# Minibinder substitutions against a type 1 glutamine amidotransferase

This site on a type 1 glutamine amidotransferase posed a problem of mixed chemistry. Hydrophobic side chains lay directly beside charged ones, and covering the former risked stripping water from the latter.

Target sequence: MTSETESERLEGTRVGVSLAPEGTEEVEFTEPNQAVSDAGARVDVLGVETGEADTVNDDLDPGDTYEVERSLSEVSPDEYDALIVPGGTVDADKLRVDDDAVELLREHVAADRPVGVICHGPWTLVEADVVDGRTLTSYPSPRIDVHNAGGEWVDEEVVTDGGVVSSRNPDDLPAFCETIVEEFAAGAE

Starting minibinder, 65 residues: SAEDNMNPKEKAEFQYLMGKYKVLKQQIAAIEEAGGDKNAELYKYLKEQARIVRQKLLGMILYHR

Structure prediction before any mutation:
Amino acid sequence: MTSETESERLEGTRVGVSLAPEGTEEVEFTEPNQAVSDAGARVDVLGVETGEADTVNDDLDPGDTYEVERSLSEVSPDEYDALIVPGGTVDADKLRVDDDAVELLREHVAADRPVGVICHGPWTLVEADVVDGRTLTSYPSPRIDVHNAGGEWVDEEVVTDGGVVSSRNPDDLPAFCETIVEEFAAGAE
Amino acid sequence: SAEDNMNPKEKAEFQYLMGKYKVLKQQIAAIEEAGGDKNAELYKYLKEQARIVRQKLLGMILYHR
Repeated sequence: MTSETESERLEGTRVGVSLAPEGTEEVEFTEPNQAVSDAGARVDVLGVETGEADTVNDDLDPGDTYEVERSLSEVSPDEYDALIVPGGTVDADKLRVDDDAVELLREHVAADRPVGVICHGPWTLVEADVVDGRTLTSYPSPRIDVHNAGGEWVDEEVVTDGGVVSSRNPDDLPAFCETIVEEFAAGAE
Repeated sequence: SAEDNMNPKEKAEFQYLMGKYKVLKQQIAAIEEAGGDKNAELYKYLKEQARIVRQKLLGMILYHR
């Protein structure tokens, strides 16, 4: 068999998902979380503080509330094999100025561990200064920030560059979710 | 929340724009549910107006967070 069943591809893999206290685009959290969990990963929801994170749909409509299981300030990079950074304009704006969120992502990428970022999530990669020489995509608004940080921005539904998987918006979620499962499984080997 | 940090004039404008955005989304959804032509000038106009209002709302939220 060239691969295990979908339910086993990420067995033993620990994934962290970073959320701000509000503003996360709900499906950009729930669908990747479900995809890696269905593949066998253990997922922890990380945030600025423990408690609840309020999500949105289309940036403005109230979404559901989700539990933040661990504070970003209390985790070390070695605890997670892979990271997911969902989008949402307000979510990404808050995360990119949180020193713990930025540092976790910086160290993770520097260790060549895979990450998935979608929509506005790449703002945190820009802040971590880890996009120079990389090709990625995002929601349109971070494009100039990616360019100014030395990255090459392309308009594609999913881009993979050295374990960094990026996508643009919720329409890209099928490709994003399939790709992060593949990349996270490859990184676990 | 950002709305809690707005003065009364700002709250009134924010609430107006939220209502306008809701109506625009309802009009767009009605065209989509009826199988309407998404290339029609009305549909494109409504989508652009929704985008503009959405950006104003996000700007207000980020300013007052």

Every structure and binding verdict here was predicted from a modelled interface, and none was measured. Each trial was made on, and compared with, the template, meaning the best design up to that point. Residues belong to the binder unless identified as the target's.

## The aspartate cluster and the C-terminus

The first trial combined Arg54Lys and Arg65Asn. Arg54, on helix 2, formed salt bridges with target Asp58 and Asp59, while the terminal Arg65 only grazed target Lys94. The takeaway was that predicted binding improved. Lys54 kept both bridges but lost a hydrogen bond to the target backbone, and Asn65 hydrogen-bonded to target Asp93 and rested against target Lys94. Better anchoring of the terminus may have helped, though neither substitution was tested alone. Both entered the template.

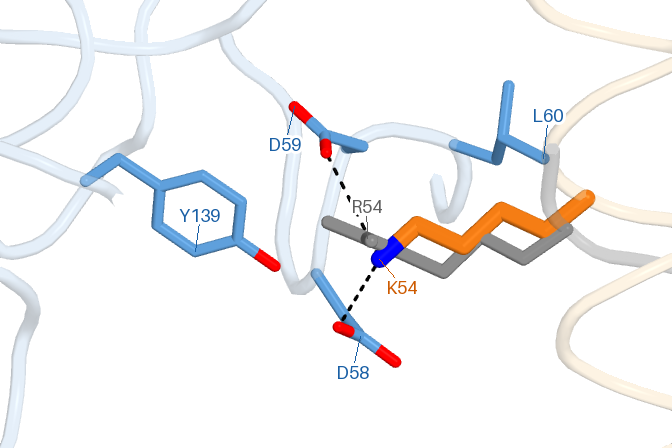
Arg54Lys, with the old side chain in gray, the new one in orange, and target Asp58, Asp59, Leu60 and Tyr139 in blue. In every panel, a dashed line is a polar contact in that particular model; some don't hold up in repeat predictions, and the text doesn't count them.

Tyr21Phe, Lys54His and Asn65Gln came next. Tyr21, on helix 1, hydrogen-bonded to target Asp58 and lay against target Leu60, while Lys54 and Asn65 made the contacts just described. The computed verdict was an impaired binder. Phe21 kept the packing without the hydrogen bond, His54 traded both salt bridges for a backbone hydrogen bond, and Gln65 bonded to target Lys94. Leaving the aspartates with fewer partners was the likely cost.

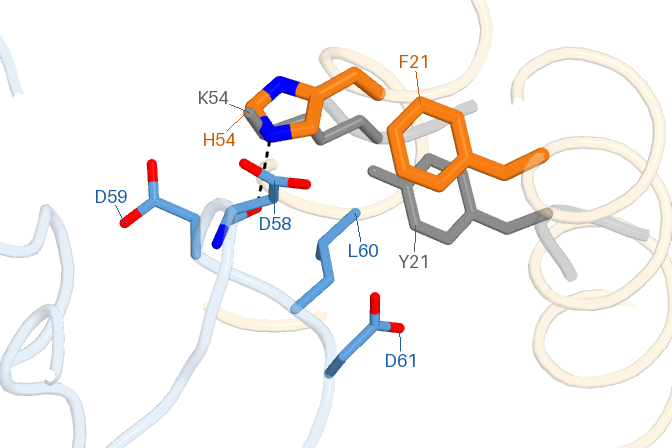
Lys54His and Tyr21Phe beside target Asp58, Asp59, Leu60 and Asp61.

## The hydrophobic face of helix 2

Ala2Thr was tried with Leu57Phe and Leu62His. Ala2 brushed target Glu22, Leu57 sat against target Leu60, and Leu62 covered target Val90 and Asp93. The call was that predicted binding was sharply down. The binder could not be placed reliably, so its new contacts were unknown. Two rings, one of them polar, may have fitted poorly where leucines had been.

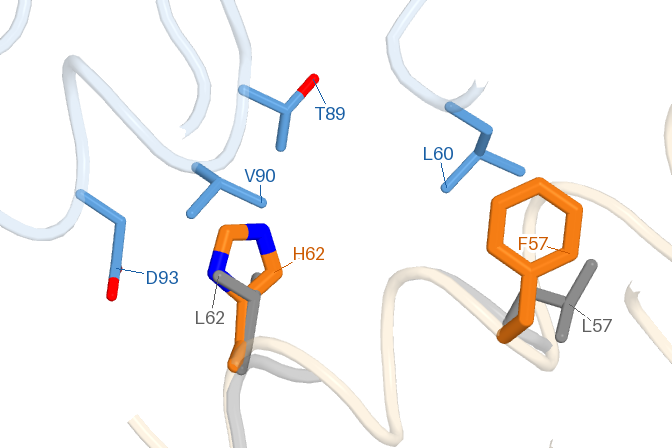
Leu62His and Leu57Phe laid onto the template's pose, with target Leu60, Thr89, Val90 and Asp93.

Lys25Arg and Leu62Tyr changed a helix 1 lysine that bridged target Asp58 and Asp61, and the leucine over target Val90. Here predicted binding held steady, and the template was retained. The binder shifted, with Tyr62 meeting target Thr89, Trp123 and Ser141 and hydrogen-bonding to target His120. Arg25 bridged only target Asp61, and Lys54 lost target Asp59, so gains and losses appeared to cancel.

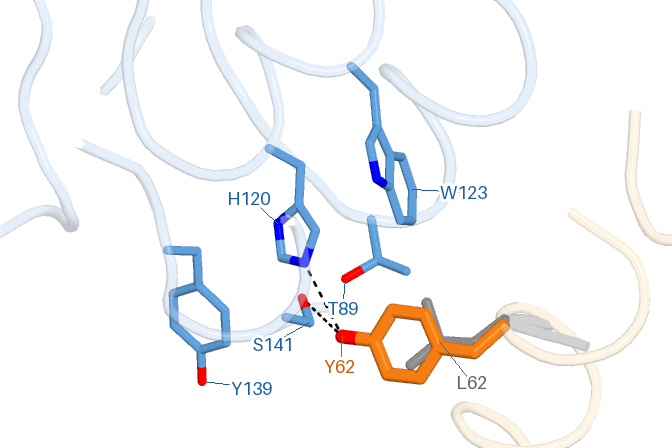
Leu62Tyr with the old binder laid onto the new pose, near target Thr89, His120, Trp123 and Ser141.

Leu57Gly and Leu62Phe replaced the leucines lying on target Leu60 and Val90, respectively. The verdict for this variant was impaired predicted binding. Phe62 kept the old contacts and added target Thr89, but Gly57 hardly reached target Leu60, and Lys54 lost its bridge to target Asp58. Glycine probably removed useful packing and may also have loosened the helix.

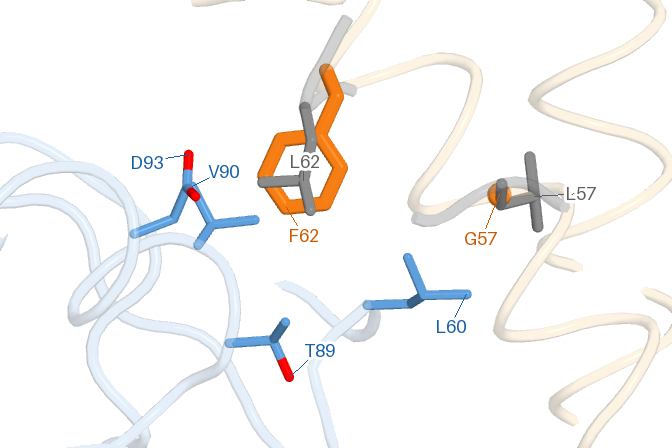
Leu62Phe and Leu57Gly against target Leu60, Thr89, Val90 and Asp93.

Another trial joined Leu62Phe to Ser1Asn and Ile61Leu. Ser1 skimmed target Glu22, while Ile61 and Leu62 both leaned on target Val90. Computed binding was far down, and no dependable complex emerged. Leu62Phe had still allowed a defined complex in the previous trial, which cast suspicion on Ile61Leu, or on reshaping both neighbors at once.

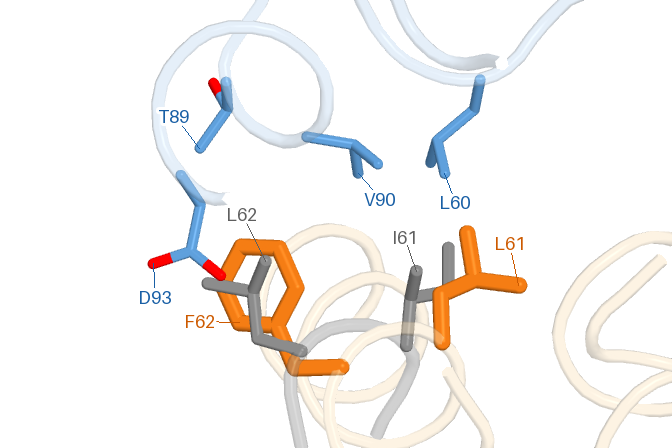
Leu62Phe and Ile61Leu near target Leu60, Thr89, Val90 and Asp93.

Ser1Tyr and Leu57Tyr altered the marginal contact with target Glu22 and the packing against target Leu60. The takeaway was that predicted binding deteriorated severely. There was no trustworthy pose to inspect, but with Ser1 so peripheral, a bulky ring at position 57 seemed the likelier cause.

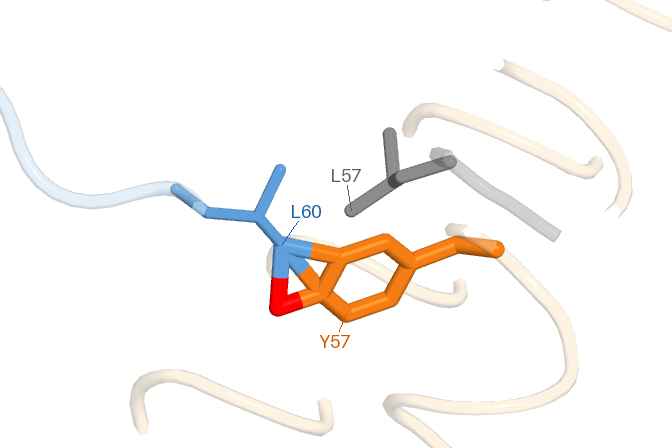
Leu57Tyr beside target Leu60.

Leu57Phe was then paired with Leu58Arg. Both leucines contacted target Leu60, and Leu58 also touched target Asp59 and Thr89. The modelled verdict was a greatly impaired binder, with no settled position on the target. Although arginine can pair with aspartate, any such benefit was presumably outweighed by disturbed hydrophobic packing.

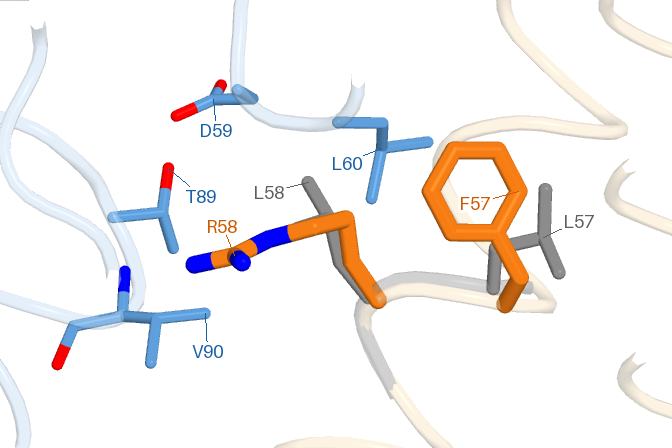
Leu58Arg and Leu57Phe laid onto the template's pose, with target Asp59, Leu60, Thr89 and Val90.

Ser1Asn and Leu57Lys again replaced the serine near target Glu22 and a leucine on target Leu60. The call was that expected binding was steeply down, and the binder's placement was uncertain. A charged amine was probably a poor cover for the target's leucine, even with acids nearby.

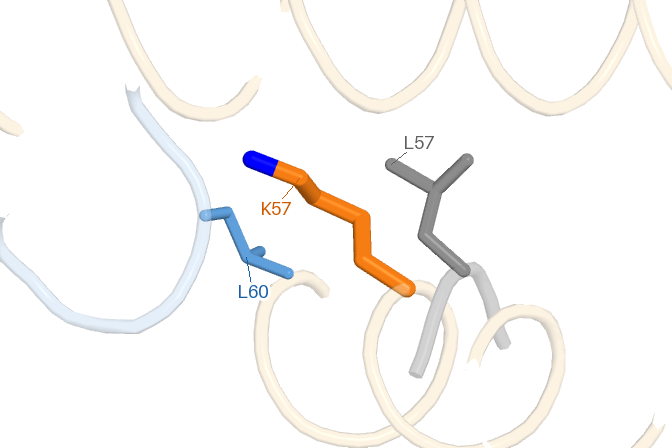
Leu57Lys beside target Leu60.

## The polar edges

Ala2Leu, Tyr21Ala and Asn65Ser were made together. Ala2 lay at the fringe of target Glu22, Tyr21 engaged target Asp58 and Leu60, and Asn65 engaged target Asp93 and Lys94. Predicted binding deteriorated. Neither Leu2 nor Ala21 kept a consistent contact, and Ser65 hydrogen-bonded to target Lys94 alone. Losing both roles of the tyrosine was a plausible cause, though the terminal change may have contributed.

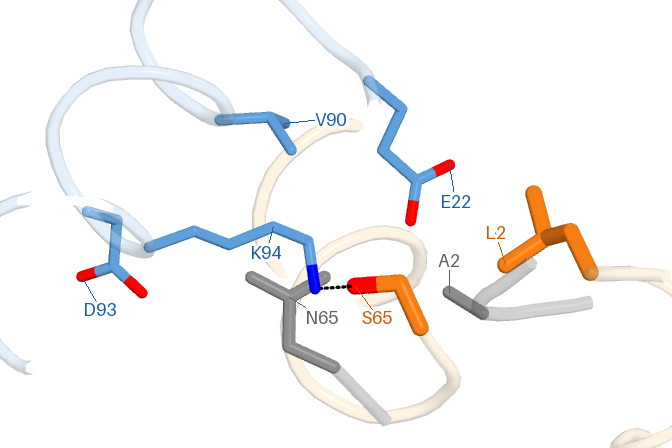
Asn65Ser and Ala2Leu with target Glu22, Val90, Asp93 and Lys94.

Gly59Asp and Asn65Gln changed a helix 2 glycine with no regular partner and the asparagine bonded to target Asp93. The computed verdict was an equivalent binder, so the template stayed. The binder's new Asp59 remained out of contact, while Gln65 hydrogen-bonded to target Asp93 and Lys94. An extra bond at an exposed chain end was perhaps worth little.

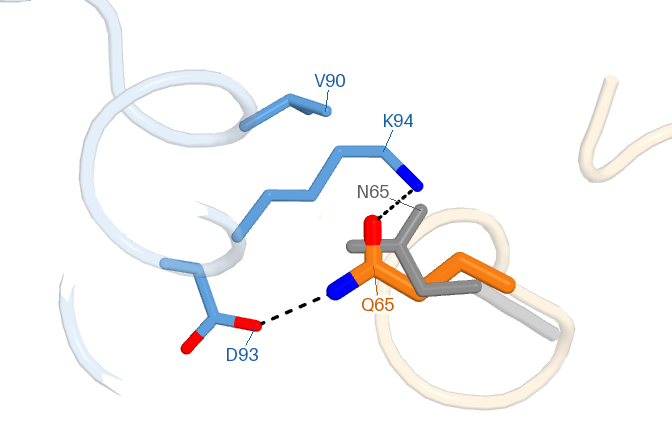
Asn65Gln beside target Val90, Asp93 and Lys94.

## Around target Leu60 and Val90

Leu57Trp and Ile61Leu replaced side chains resting on target Leu60 and Val90, respectively. The call was that predicted binding was far down. No credible pose was obtained. Tryptophan fitted the poor showing of other rings at position 57, but Ile61Leu was suspect too, and their effects could not be separated.

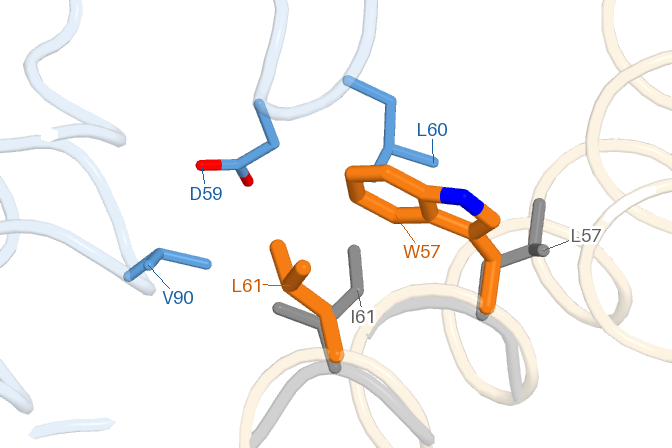
Leu57Trp and Ile61Leu laid onto the template's pose, with target Asp59, Leu60 and Val90.

Tyr21Leu, Leu58Tyr and Asn65Ile followed. Tyr21 and Asn65 hydrogen-bonded to target Asp58 and Asp93, respectively, and Leu58 nestled among target Asp59, Leu60 and Thr89. The takeaway was that modelled binding deteriorated greatly, leaving the complex undefined. The variant gave up hydrogen-bonding groups at both edges and may also have crowded the center.

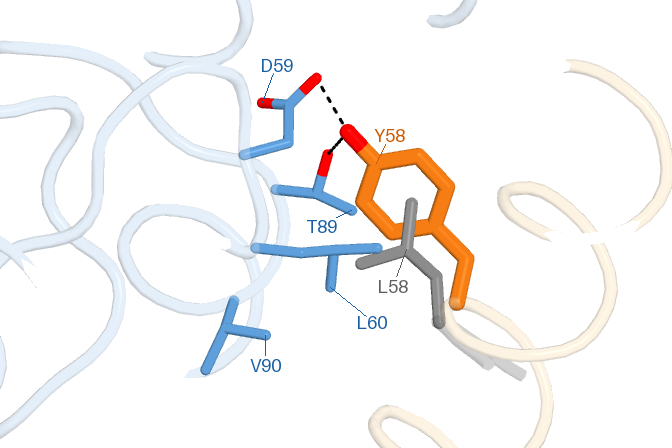
Leu58Tyr among target Asp59, Leu60, Thr89 and Val90.

Tyr21Lys, Ile61Met and Leu62His changed the tyrosine at target Asp58 and Leu60, along with both residues covering target Val90. The predicted verdict was a severely impaired binder, without a reliable pose. Lysine seemed chemically suited to the aspartates, so disrupted packing over target Val90 was the more natural, if unproven, explanation.

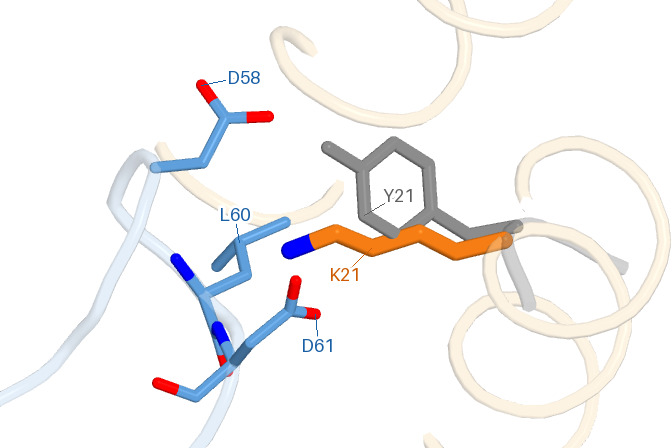
Tyr21Lys laid onto the template's pose, with target Asp58, Leu60 and Asp61.

## Target Asp58 to Asp61 and their surroundings

Tyr21Arg was combined with Asn65Gln, replacing the hydrogen-bond partners of target Asp58 and Asp93. The call was that predicted binding was up, and both substitutions entered the template. Arg21 formed salt bridges with target Asp58 and Asp61, hydrogen-bonded to the backbone of the former, and still lay against target Leu60. Gln65 bonded to target Asp93 and Lys94. Because Asn65Gln had made little difference alongside Gly59Asp, the gain probably came from arginine supplying charge while preserving packing.

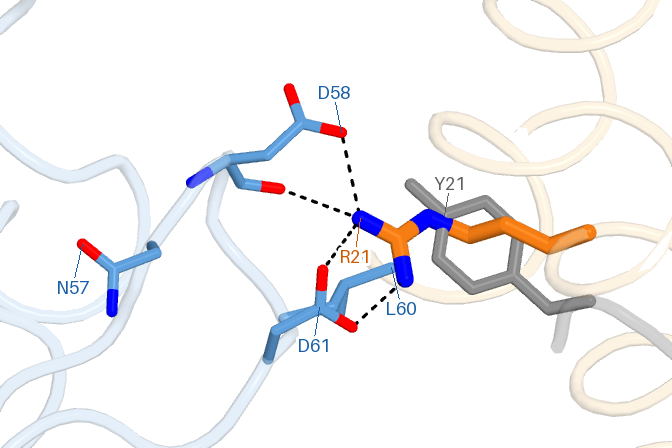
Tyr21Arg beside target Asn57, Asp58, Leu60 and Asp61.

Arg21Lys and Ile61Leu exchanged that bridging arginine and an isoleucine now in only light contact with target Leu60 and Val90. Predicted binding deteriorated sharply. Lys21 kept both bridges and the packing but lost the backbone hydrogen bond, Leu61 settled on target Val90, and Lys25 lost its bridge to target Asp58. These modest changes did not explain so large a drop, although every variant carrying Ile61Leu had fared similarly.

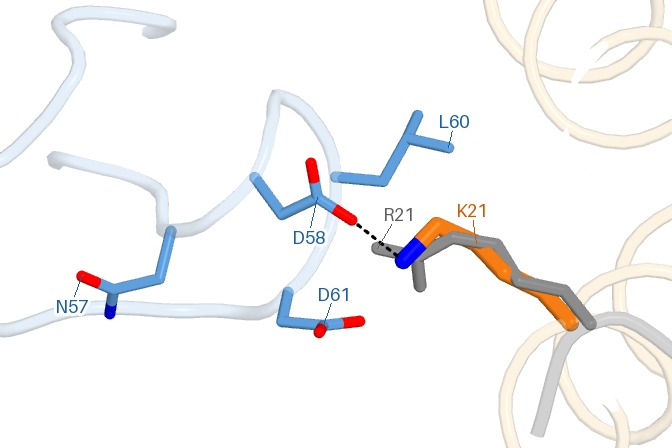
Arg21Lys beside target Asn57, Asp58, Leu60 and Asp61.

Met18Phe, Arg51Glu and Leu57Ile were tried together. Met18 on helix 1 and Arg51 on helix 2 had no lasting target contact, whereas Leu57 pressed against target Leu60. The computed verdict was an improved binder, and all three were kept. Phe18 just reached target Leu60, Ile57 maintained the packing there, and Glu51 lay against target Tyr139 and hydrogen-bonded to it. Gln65 lost its bond to target Lys94. The new tyrosine contact or a snugger hydrophobic fit could have helped, but no substitution was isolated.

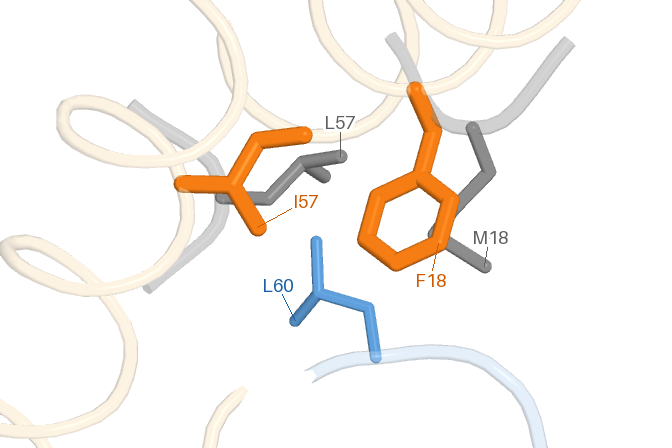
Leu57Ile and Met18Phe around target Leu60.

## The whole interface

The best design carried Met18Phe, Tyr21Arg, Arg51Glu, Arg54Lys, Leu57Ile and Arg65Gln relative to the start. Its interface was modelled with confidence, and its predicted binding was far better than the starting design's.

Final sequence: SAEDNMNPKEKAEFQYLFGKRKVLKQQIAAIEEAGGDKNAELYKYLKEQAEIVKQKILGMILYHQ

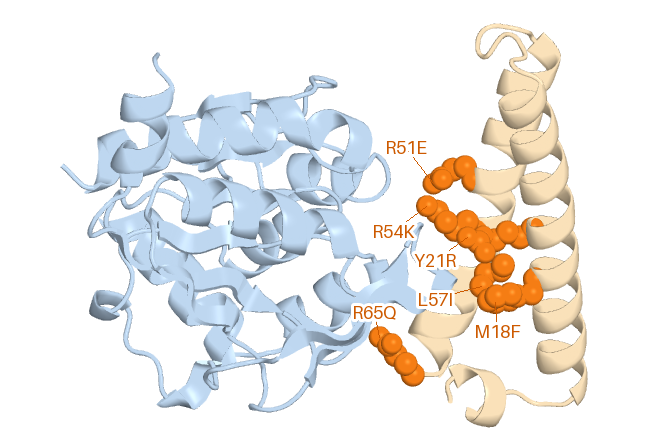
The final complex, with the target in pale blue, the binder in pale orange, and side chains that differ from the start as orange spheres.

The predictions favored an aliphatic center bordered by positive charge. Arg21 and Lys25 paired with target Asp58 and Asp61, and Lys54 with target Asp58 and Asp59. Ile57 and Leu58 covered target Leu60, helped by the long side chains of Arg21 and Lys54, while Leu62 covered target Val90. At the edges, Glu51 and Lys54 hydrogen-bonded to target Tyr139, and an amide at position 65, either asparagine or glutamine, reached target Asp93.

Since substitutions always came in groups, the things to avoid remained inferences. The predictions disfavored variants with an aromatic residue, lysine or glycine at position 57, arginine or tyrosine at 58, leucine or methionine in place of Ile61, or histidine at 62, although tyrosine at 62 was tolerated in a shifted pose. They also disfavored variants that took polar or charged partners away from the target's aspartates at positions 21 and 54.